# Substitutions in a nanobody against a SpoIIAA-like protein

The target was a SpoIIAA-like protein from an unclassified Syntrophorhabdus.

Target sequence: MGVILQQEEDNVRVLRVEGILRKSEFDAVIKPEAEQWGPQTRVRLLVLAEGFQGWERSEEWGDISFILKYGDRIDRIAIVADQKWETELLIFAAAGLRRAPVKFFPLRQIGSARAWLREKG

Starting nanobody (numbered sequentially, not by an antibody scheme): QVQLVESGGGLVRTGGSLRLSCAASGSTLSNYIVKWYRQAPGLQREWIATITVDGSASYASSVEGRFTGSRENEETVYLYLNNLEPEDTAVYYCEVVDVDTFSQYWGQGTQVTVSS

In silico complex, binder last:
């Protein structure tokens, strides 16, 4: 599976993406995790996409109903990837979010991404 | 389904300029980001620019300051190539990415040749 979700701290989740991101694999990882979130749950997401090669072709990516339901439990998203993907990844991660900042970091700045995710506030 | 045609390539002397275009037929580009790549003989395809839906742009360091992307109408996106050098010789490709589905479409490429 090219998508793995791991917990690093109580409120930090790390999503690792390798190769082509497939809708079924993304949903199989994200939906069970988010369905455990209560209304007071707040999480911060680190997306590590060093080996990312784009999205599988699927009209289902346009369905943001899941993110609309659980997205306000997300306080921040940091994305670490090759600069050529910056625009698409920012659009993808921000879709359906109401208030969470999304920030892009180049591959060499993973330490800065982790520091930003740990800031108070 | 989007069909793309790049144009504007050609032969130019060092220091010269060209304007490449990426145009859709039968569709607009208003819901797509537009990316430019190039591929020199024997090398891997290199990302060089991204132009967002709102017209803002980002560039690879190899071309920043010399190349400018512009979204001038809903059907066509341009890449202005300035201060060209022989190392810029390549086939230039546009790719468009649907911002809702992330479907990707590619043009056929246009040749840019920069002579000494």
């Amino acid at each position: 599976m090219g998508v793995i979700l791991q917990q690093e701290e109580d409120n930090v989740r790390v999503l690792r993406v390798e190769g082509i991101l497939r809708k079924s694999e993304f949903d199989a990882v994200i939906k069970p995790e988010a369905e455990q979130w209560g209304p007071q749950t707040r999480v911060r997401l680190l997306v590590l996409a060093e080996g990312f090669q784009g999205w599988e072709r699927s009209e289902e990516w346009g369905d943001i109903s899941f993110i609309l339901k659980y997205g306000d439990r997300i306080d921040r998203i940091a994305i670490v990837a090759d600069q050529k993907w910056e625009t698409e990844l920012l659009i993808f991660a921000a879709a359906g979010l109401r208030r969470a900042p999304v920030k892009f970091f180049p591959l060499r700045q993973i330490g800065s991404a982790r520091a930003w995710l740990r800031e108070k506030g | 389904q989007v069909q793309l045609v790049e144009s504007g390539g050609g032969l130019v002397r060092t220091g010269g300029s060209l304007r490449l275009s990426c145009a859709a037929s039968g569709s607009t580009l208003s819901n797509y980001i537009v990316k430019w790549y190039r591929q020199a003989p024997g090398l891997q395809r290199e990302w060089i620019a991204t132009i967002t839906v709102d017209g803002s742009a980002s560039y690879a360091s190899s071309v920043e300051g010399r190349f400018t992307g512009s979204r001038e109408n809903e059907e066509t996106v341009y890449l202005y190539l300035n201060n060209l050098e022989p190392e810029d010789t390549a086939v230039y490709y546009c790719e468009v990415v649907d911002v809702d589905t992330f479907s990707q479409y590619w043009g056929q490429g246009t040749q840019v040749t920069v002579s000494s």

All structures and effects on binding were predicted by computer, and none was measured.

## Step 1. Ser58His/Phe102His

Ser58His/Phe102His was predicted to destabilize the complex severely, and the variant could not be placed reliably on the target. The binder's Ser58, in CDR2, had made no lasting contact. Its Phe102, in CDR3, had rested against target Trp55, Glu88, Ile91 and Phe92. Histidine is smaller and more polar, so it may have suited this largely hydrophobic patch poorly. The starting nanobody remained the working design.

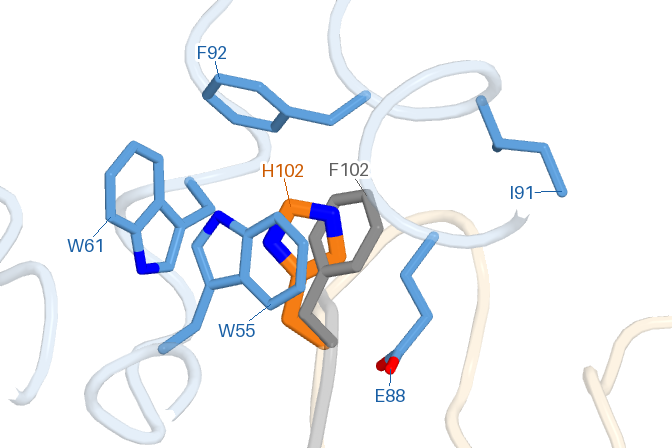
Phe102His, with the old side chain in gray, the new one in orange and target Trp55, Trp61, Glu88, Ile91 and Phe92 in blue. Throughout, dashed lines are the polar contacts of just the one model drawn; the description keeps to bonds found in a majority of the models.

## Step 2. Lys35Gly/Tyr59Asp/Phe102Val/Ser103Arg

The predicted effect of Lys35Gly/Tyr59Asp/Phe102Val/Ser103Arg was strongly negative, with no dependable binding mode. In CDR1, Lys35 had formed a salt bridge with target Glu88 and a hydrogen bond to the backbone of target Lys84. A glycine side chain can supply neither, and valine removed the ring at binder position 102. Tyr59 and Ser103 had only grazed target Gln83 and Arg57, respectively. The variant was dropped.

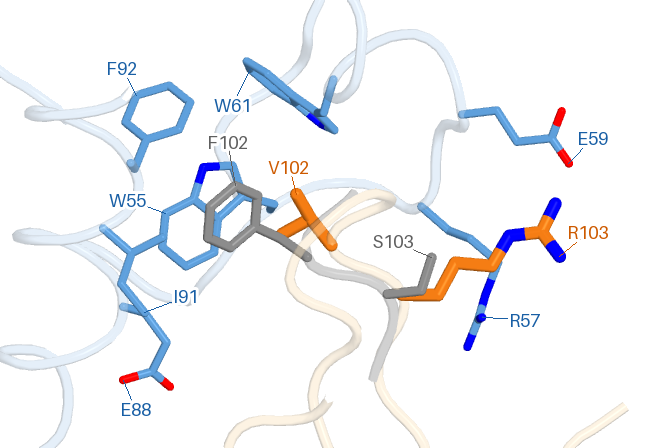
Phe102Val/Ser103Arg, overlaid on the earlier pose, near target Trp55, Arg57, Glu88 and Phe92.

## Step 3. Ser30Ile/Thr52Ser

With Ser30Ile/Thr52Ser, predicted binding was essentially unchanged. Binder position 30, in CDR1, had no persistent contact with either side chain. In CDR2, Thr52 had brushed target Thr87, and serine brushed Ile91 as well. Elsewhere, the binder's Tyr59 gained a backbone hydrogen bond to target Gln83, while Phe102 lost contact with target Ile91. These shifts may have offset each other, and the pair was not kept.

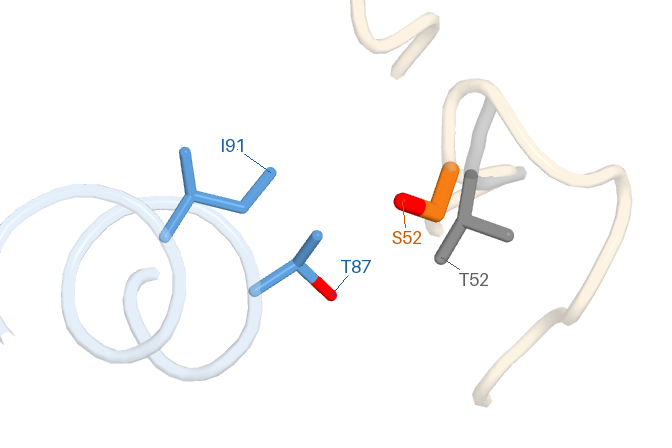
Thr52Ser beside target Thr87 and Ile91.

## Step 4. Tyr59Ala/Asp100Ser/Phe102Ile/Ser103Leu

The Tyr59Ala/Asp100Ser/Phe102Ile/Ser103Leu variant was predicted to bind far more weakly and had no credible placement. The binder's Tyr59, Asp100 and Ser103 had been marginal contacts, with Asp100 lying near target Trp61 and Gly62. Phe102 was therefore the likeliest source of the loss. Isoleucine is hydrophobic but offers no flat face to the target's aromatic rings. The working design stood.

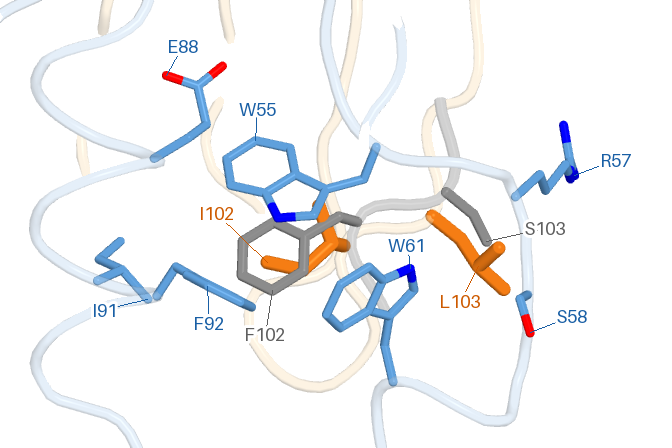
Phe102Ile/Ser103Leu with target Trp55, Arg57, Trp61 and Phe92.

## Step 5. Ile33Asp/Phe102Leu/Ser103Gly/Tyr105Phe

Ile33Asp/Phe102Leu/Ser103Gly/Tyr105Phe had a large negative predicted effect, leaving the binding geometry uncertain. In CDR1, Ile33 had lain against target Thr87 and Glu88, where an aspartate could be repelled by the glutamate. Leucine removed the aromatic ring at binder position 102, and glycine may have loosened CDR3. Tyr105, like Ser103, had only skimmed target Arg57. These possible causes could not be separated, and the set was discarded.

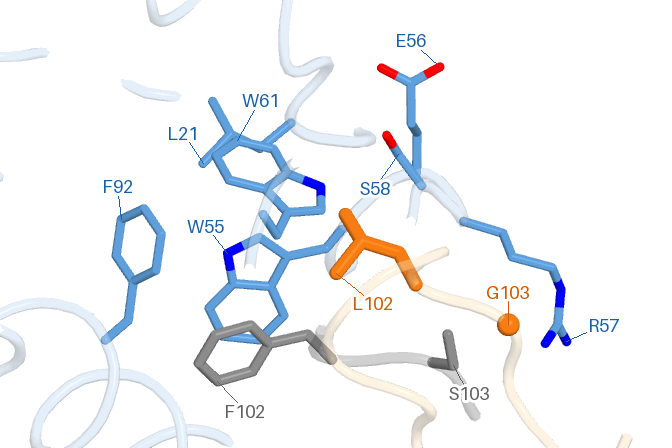
Phe102Leu/Ser103Gly, superimposed on the earlier pose, near target Trp55, Arg57, Trp61 and Phe92.

## Step 6. Phe102Ser/Tyr105Lys

Phe102Ser/Tyr105Lys was predicted to destabilize the complex greatly and was set aside. No trustworthy arrangement emerged, but a small, polar serine would be expected to leave target Trp55, Ile91 and Phe92 uncovered. Lysine at binder position 105 may also have brought positive charge too near target Arg57.

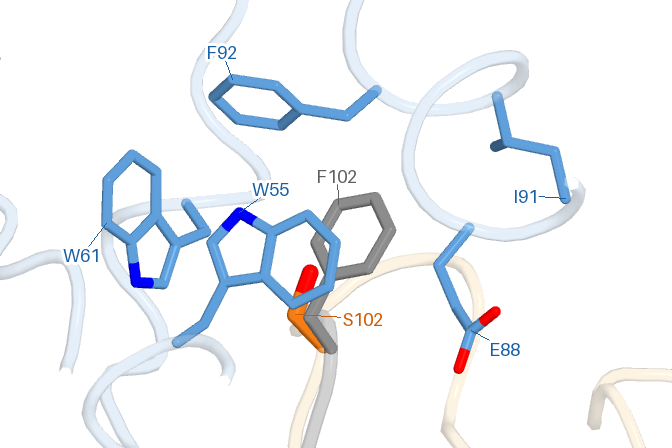
Phe102Ser, placed on the earlier pose, with target Trp55, Trp61, Glu88, Ile91 and Phe92.

## Step 7. Thr50Val/Thr52Ile/Ser58Ile/Phe102Ile

Much weaker binding was predicted for Thr50Val/Thr52Ile/Ser58Ile/Phe102Ile, whose position on the target was unresolved. The binder's Thr50 had sat against target Thr87, with Thr52 touching it lightly and Ser58 making no stable contact. All three CDR2 residues lost their hydroxyl groups. Because Phe102 was also replaced, the outcome said little about CDR2 itself. Nothing was carried forward.

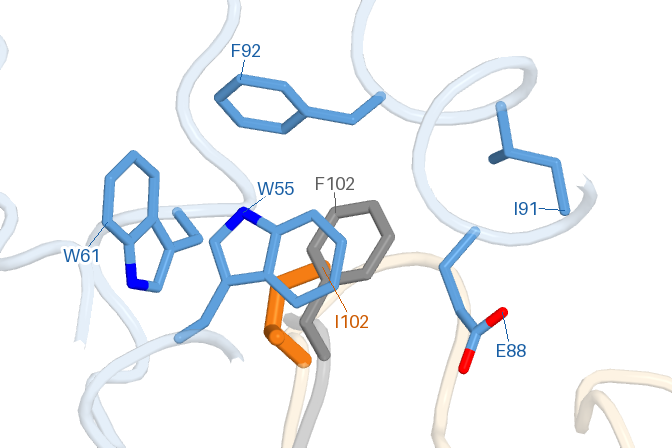
Phe102Ile, overlaid on the earlier pose, among target Trp55, Trp61, Glu88, Ile91 and Phe92.

## Step 8. Thr50Ile/Tyr105His

For Thr50Ile/Tyr105His, the predicted effect was sharply negative, and no reliable complex was obtained even with Phe102 intact. Isoleucine at binder position 50 may have crowded target Thr87 or lacked a useful hydroxyl group. Tyr105 had scarcely reached target Arg57, although it could have helped support CDR3. The working design did not change.

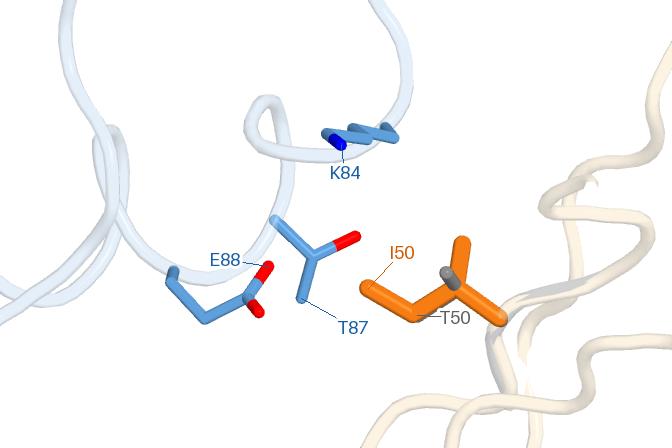
Thr50Ile, superimposed on the earlier pose, beside target Lys84, Thr87 and Glu88.

## Step 9. Thr52Ser/Ser103Ala

Thr52Ser/Ser103Ala was predicted to stabilize the complex and became the working design. The binder's Ser52 again brushed target Thr87 and Ile91. Ala103 settled against target Arg57, which serine had only grazed, plausibly because a methyl group suits the nonpolar part of an arginine.

Other binder contacts shifted too. Tyr59 gained its backbone hydrogen bond to target Gln83, and Thr101 formed a backbone-to-backbone bond with target Ser58. Phe102 exchanged target Glu88 and Ile91 for Trp61, leaving it with aromatic partners. Since Thr52Ser had brought no gain in step 3, alanine was the likelier contributor, though it was never tested alone.

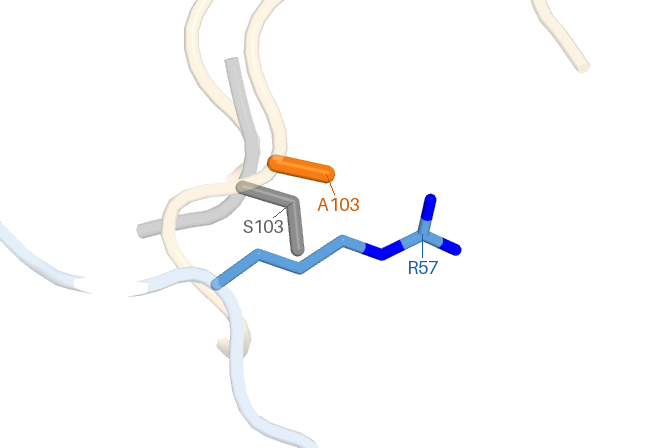
Ser103Ala next to target Arg57.

## Step 10. Ser52Ile/Phe102Tyr

Against the new working design, Ser52Ile/Phe102Tyr was predicted to bind much more weakly, with no convincing placement. Tyrosine kept the ring that had met target Trp55, Trp61 and Phe92, but its hydroxyl may have fitted poorly among them. Alternatively, isoleucine at binder position 52 may have been too bulky beside target Thr87 and Ile91. Neither substitution was retained.

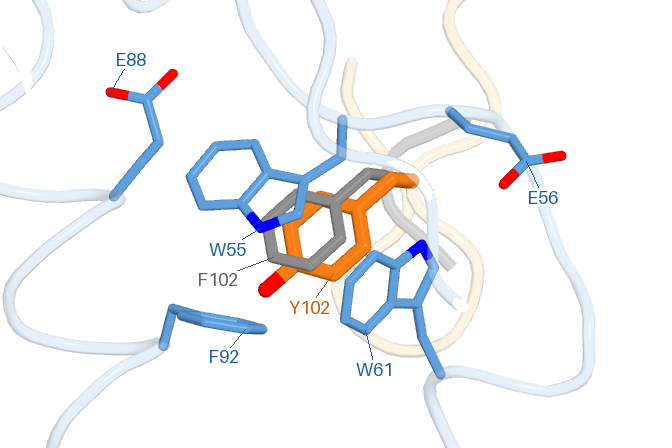
Phe102Tyr with target Trp55, Glu56, Trp61, Glu88 and Phe92.

## Step 11. Ile33Val

The predicted effect of Ile33Val was positive, and it joined the working design. The binder's Ile33 had by then been touching target Thr87, Glu88 and Ile91. Valine stayed against Thr87 and Glu88 but gave up Ile91. The gain belonged to this substitution alone, yet the contacts did not explain it. A shorter nonpolar side chain may simply have fitted the helical surface more easily.

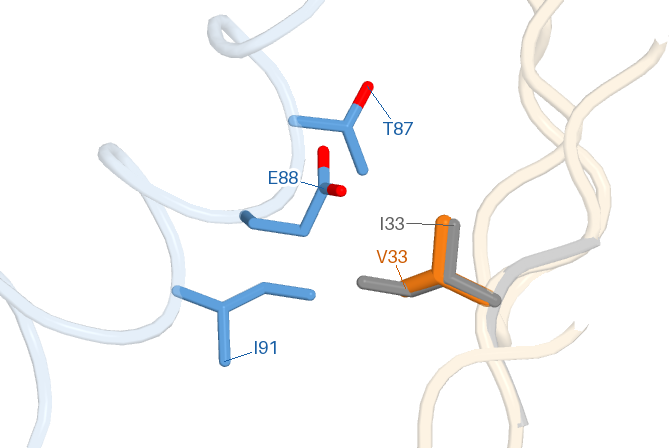
Ile33Val facing target Thr87, Glu88 and Ile91.

## Step 12. Ser52Asp/Asp100Ser/Thr101Ile/Phe102Leu

Ser52Asp/Asp100Ser/Thr101Ile/Phe102Leu was predicted to destabilize the complex heavily, and its binding mode was undetermined. The binder's Thr101 had lain against target Ser58 and Glu59, a polar spot that may suit isoleucine poorly. Leucine took the ring out of the aromatic cluster, while Asp52 introduced charge near target Ile91. Asp100 had made only glancing contacts. The variant was abandoned.

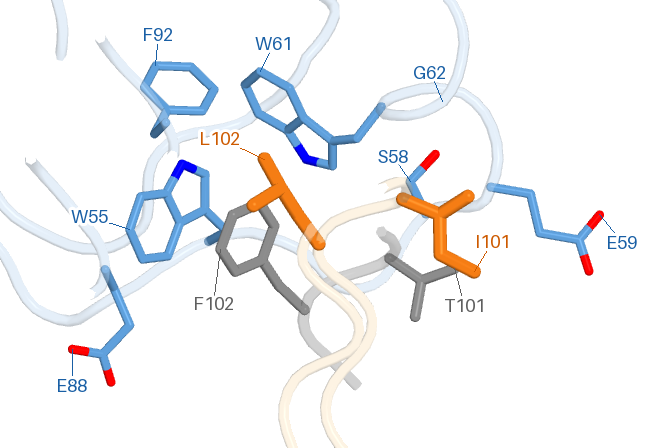
Thr101Ile/Phe102Leu near target Trp55, Ser58, Glu59, Trp61 and Phe92.

## Step 13. Lys35Gln/Thr50Val/Ser52Gly/Val99Ile

Lys35Gln/Thr50Val/Ser52Gly/Val99Ile gave a strongly negative predicted effect and no dependable structure. Neutral glutamine could not reproduce the binder's salt bridge to target Glu88. Valine removed the hydroxyl of Thr50 beside target Thr87, and glycine removed the lightly engaged Ser52 side chain. In CDR3, Val99 had rested on target Ile91, where isoleucine added bulk. The lost charge was a plausible but unproven cause, and the working design was kept.

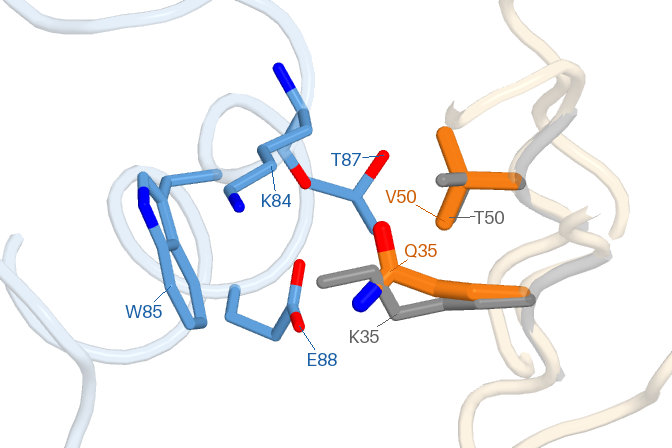
Lys35Gln/Thr50Val, placed on the earlier pose, with target Lys84, Trp85, Thr87 and Glu88.

## Step 14. Ser58Asn/Tyr59Trp/Asp100Arg/Thr101Asn

Tighter binding was predicted for Ser58Asn/Tyr59Trp/Asp100Arg/Thr101Asn, and all four substitutions entered the working design. The binder's Asn58 formed a hydrogen bond with target Thr87, which serine had by then only skimmed. Asn101 kept the backbone bond to target Ser58 and added a hydrogen bond to target Glu59, while lying less closely against Ser58.

The binder's Trp59 preserved the backbone bond to target Gln83, and Arg100, like aspartate, only brushed target Ser58, Trp61 and Gly62. The new hydrogen bonds offered the simplest explanation, since amides suit such polar partners, but no substitution was isolated.

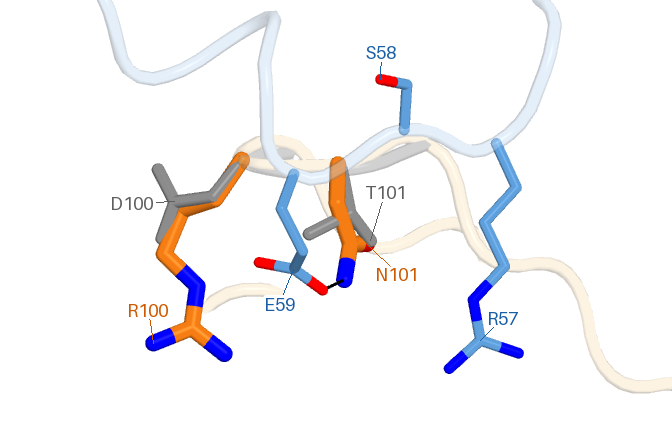
Asp100Arg/Thr101Asn beside target Arg57, Ser58 and Glu59.

## Step 15. Arg100Asn

Arg100Asn was predicted to leave the stability of the complex about the same. Both side chains made only faint contact with target Ser58, Trp61 and Gly62. This suggested that positive charge at binder position 100 was not needed for the previous gain. Arginine stayed in the working design.

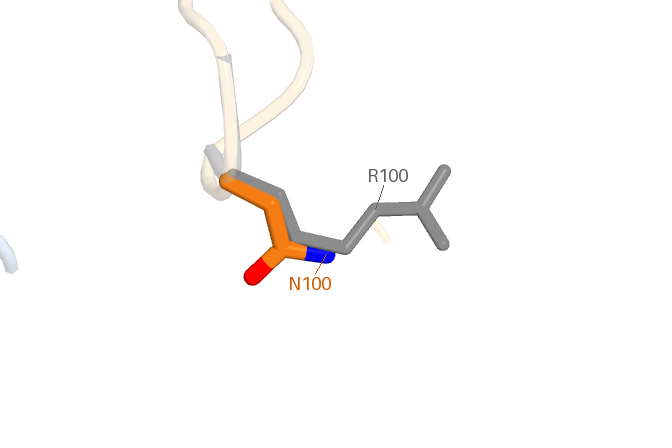
Arg100Asn, with no target residue near enough to be drawn.

## Step 16. Lys35Arg/Tyr105Phe

The Lys35Arg/Tyr105Phe variant was predicted to bind far more weakly and could not be positioned with confidence. Arginine kept the charge, but its broad guanidinium group may not have fitted where lysine linked target Glu88 and the Lys84 backbone. Binder Tyr105 had only grazed target Arg57, yet every variant that replaced it fared badly, so its lost hydroxyl could also have mattered. The pair was not adopted.

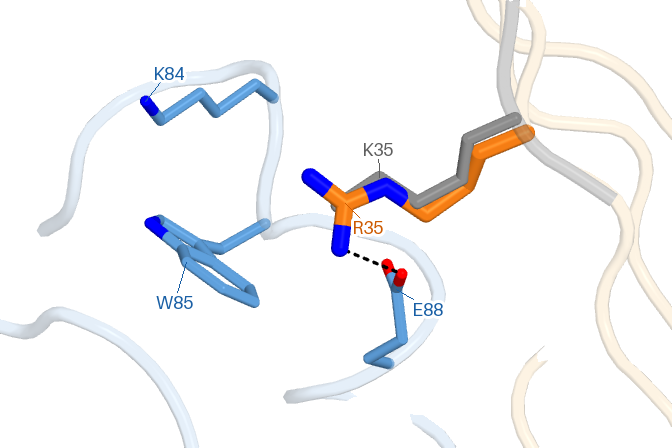
Lys35Arg with target Lys84, Trp85 and Glu88.

## The final design and the target's preferences

The best design came from step 14 and carried Ile33Val/Thr52Ser/Ser58Asn/Tyr59Trp/Asp100Arg/Thr101Asn/Ser103Ala. It was predicted to bind far more tightly than the starting nanobody, with a confidently modelled interface.

Final sequence: QVQLVESGGGLVRTGGSLRLSCAASGSTLSNYVVKWYRQAPGLQREWIATISVDGSANWASSVEGRFTGSRENEETVYLYLNNLEPEDTAVYYCEVVDVRNFAQYWGQGTQVTVSS

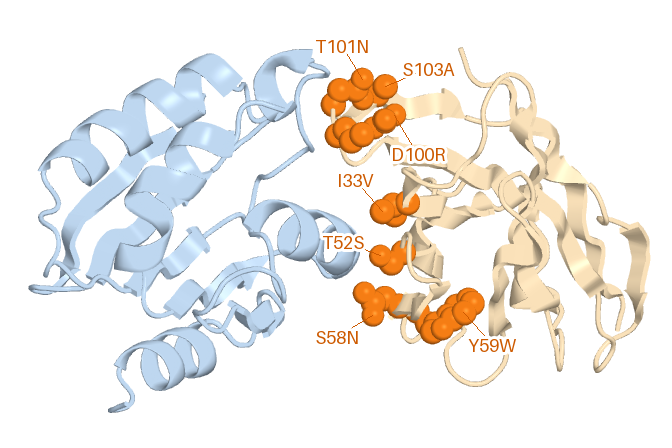
The final complex, with the target in pale blue, the binder in pale orange and side chains that differ from the start as orange spheres.

The predictions favored keeping the binder's Phe102 against target Trp55, Trp61 and Phe92, and its Lys35 against target Glu88 and the Lys84 backbone. Every variant that replaced either fared far worse, even with tyrosine or arginine, although other substitutions were always present.

Around these apparent anchors, the preferred binder had compact side chains: Val33 against target Thr87 and Glu88, Thr50 against Thr87, Val99 against Ile91 and Ala103 against Arg57. Its framework Trp47 covered target Gln83 and Lys84. Asparagines at binder positions 58 and 101 supplied hydrogen bonds to target Thr87 and Glu59, while backbone bonds tied positions 59 and 101 to target Gln83 and Ser58. Binder position 100 accepted arginine or asparagine about equally.

Besides replacing the anchors, the predictions argued more tentatively against acidic side chains at binder positions 33 and 52, larger ones at 52 and 103, purely hydrophobic ones at 50, and the loss of Tyr105.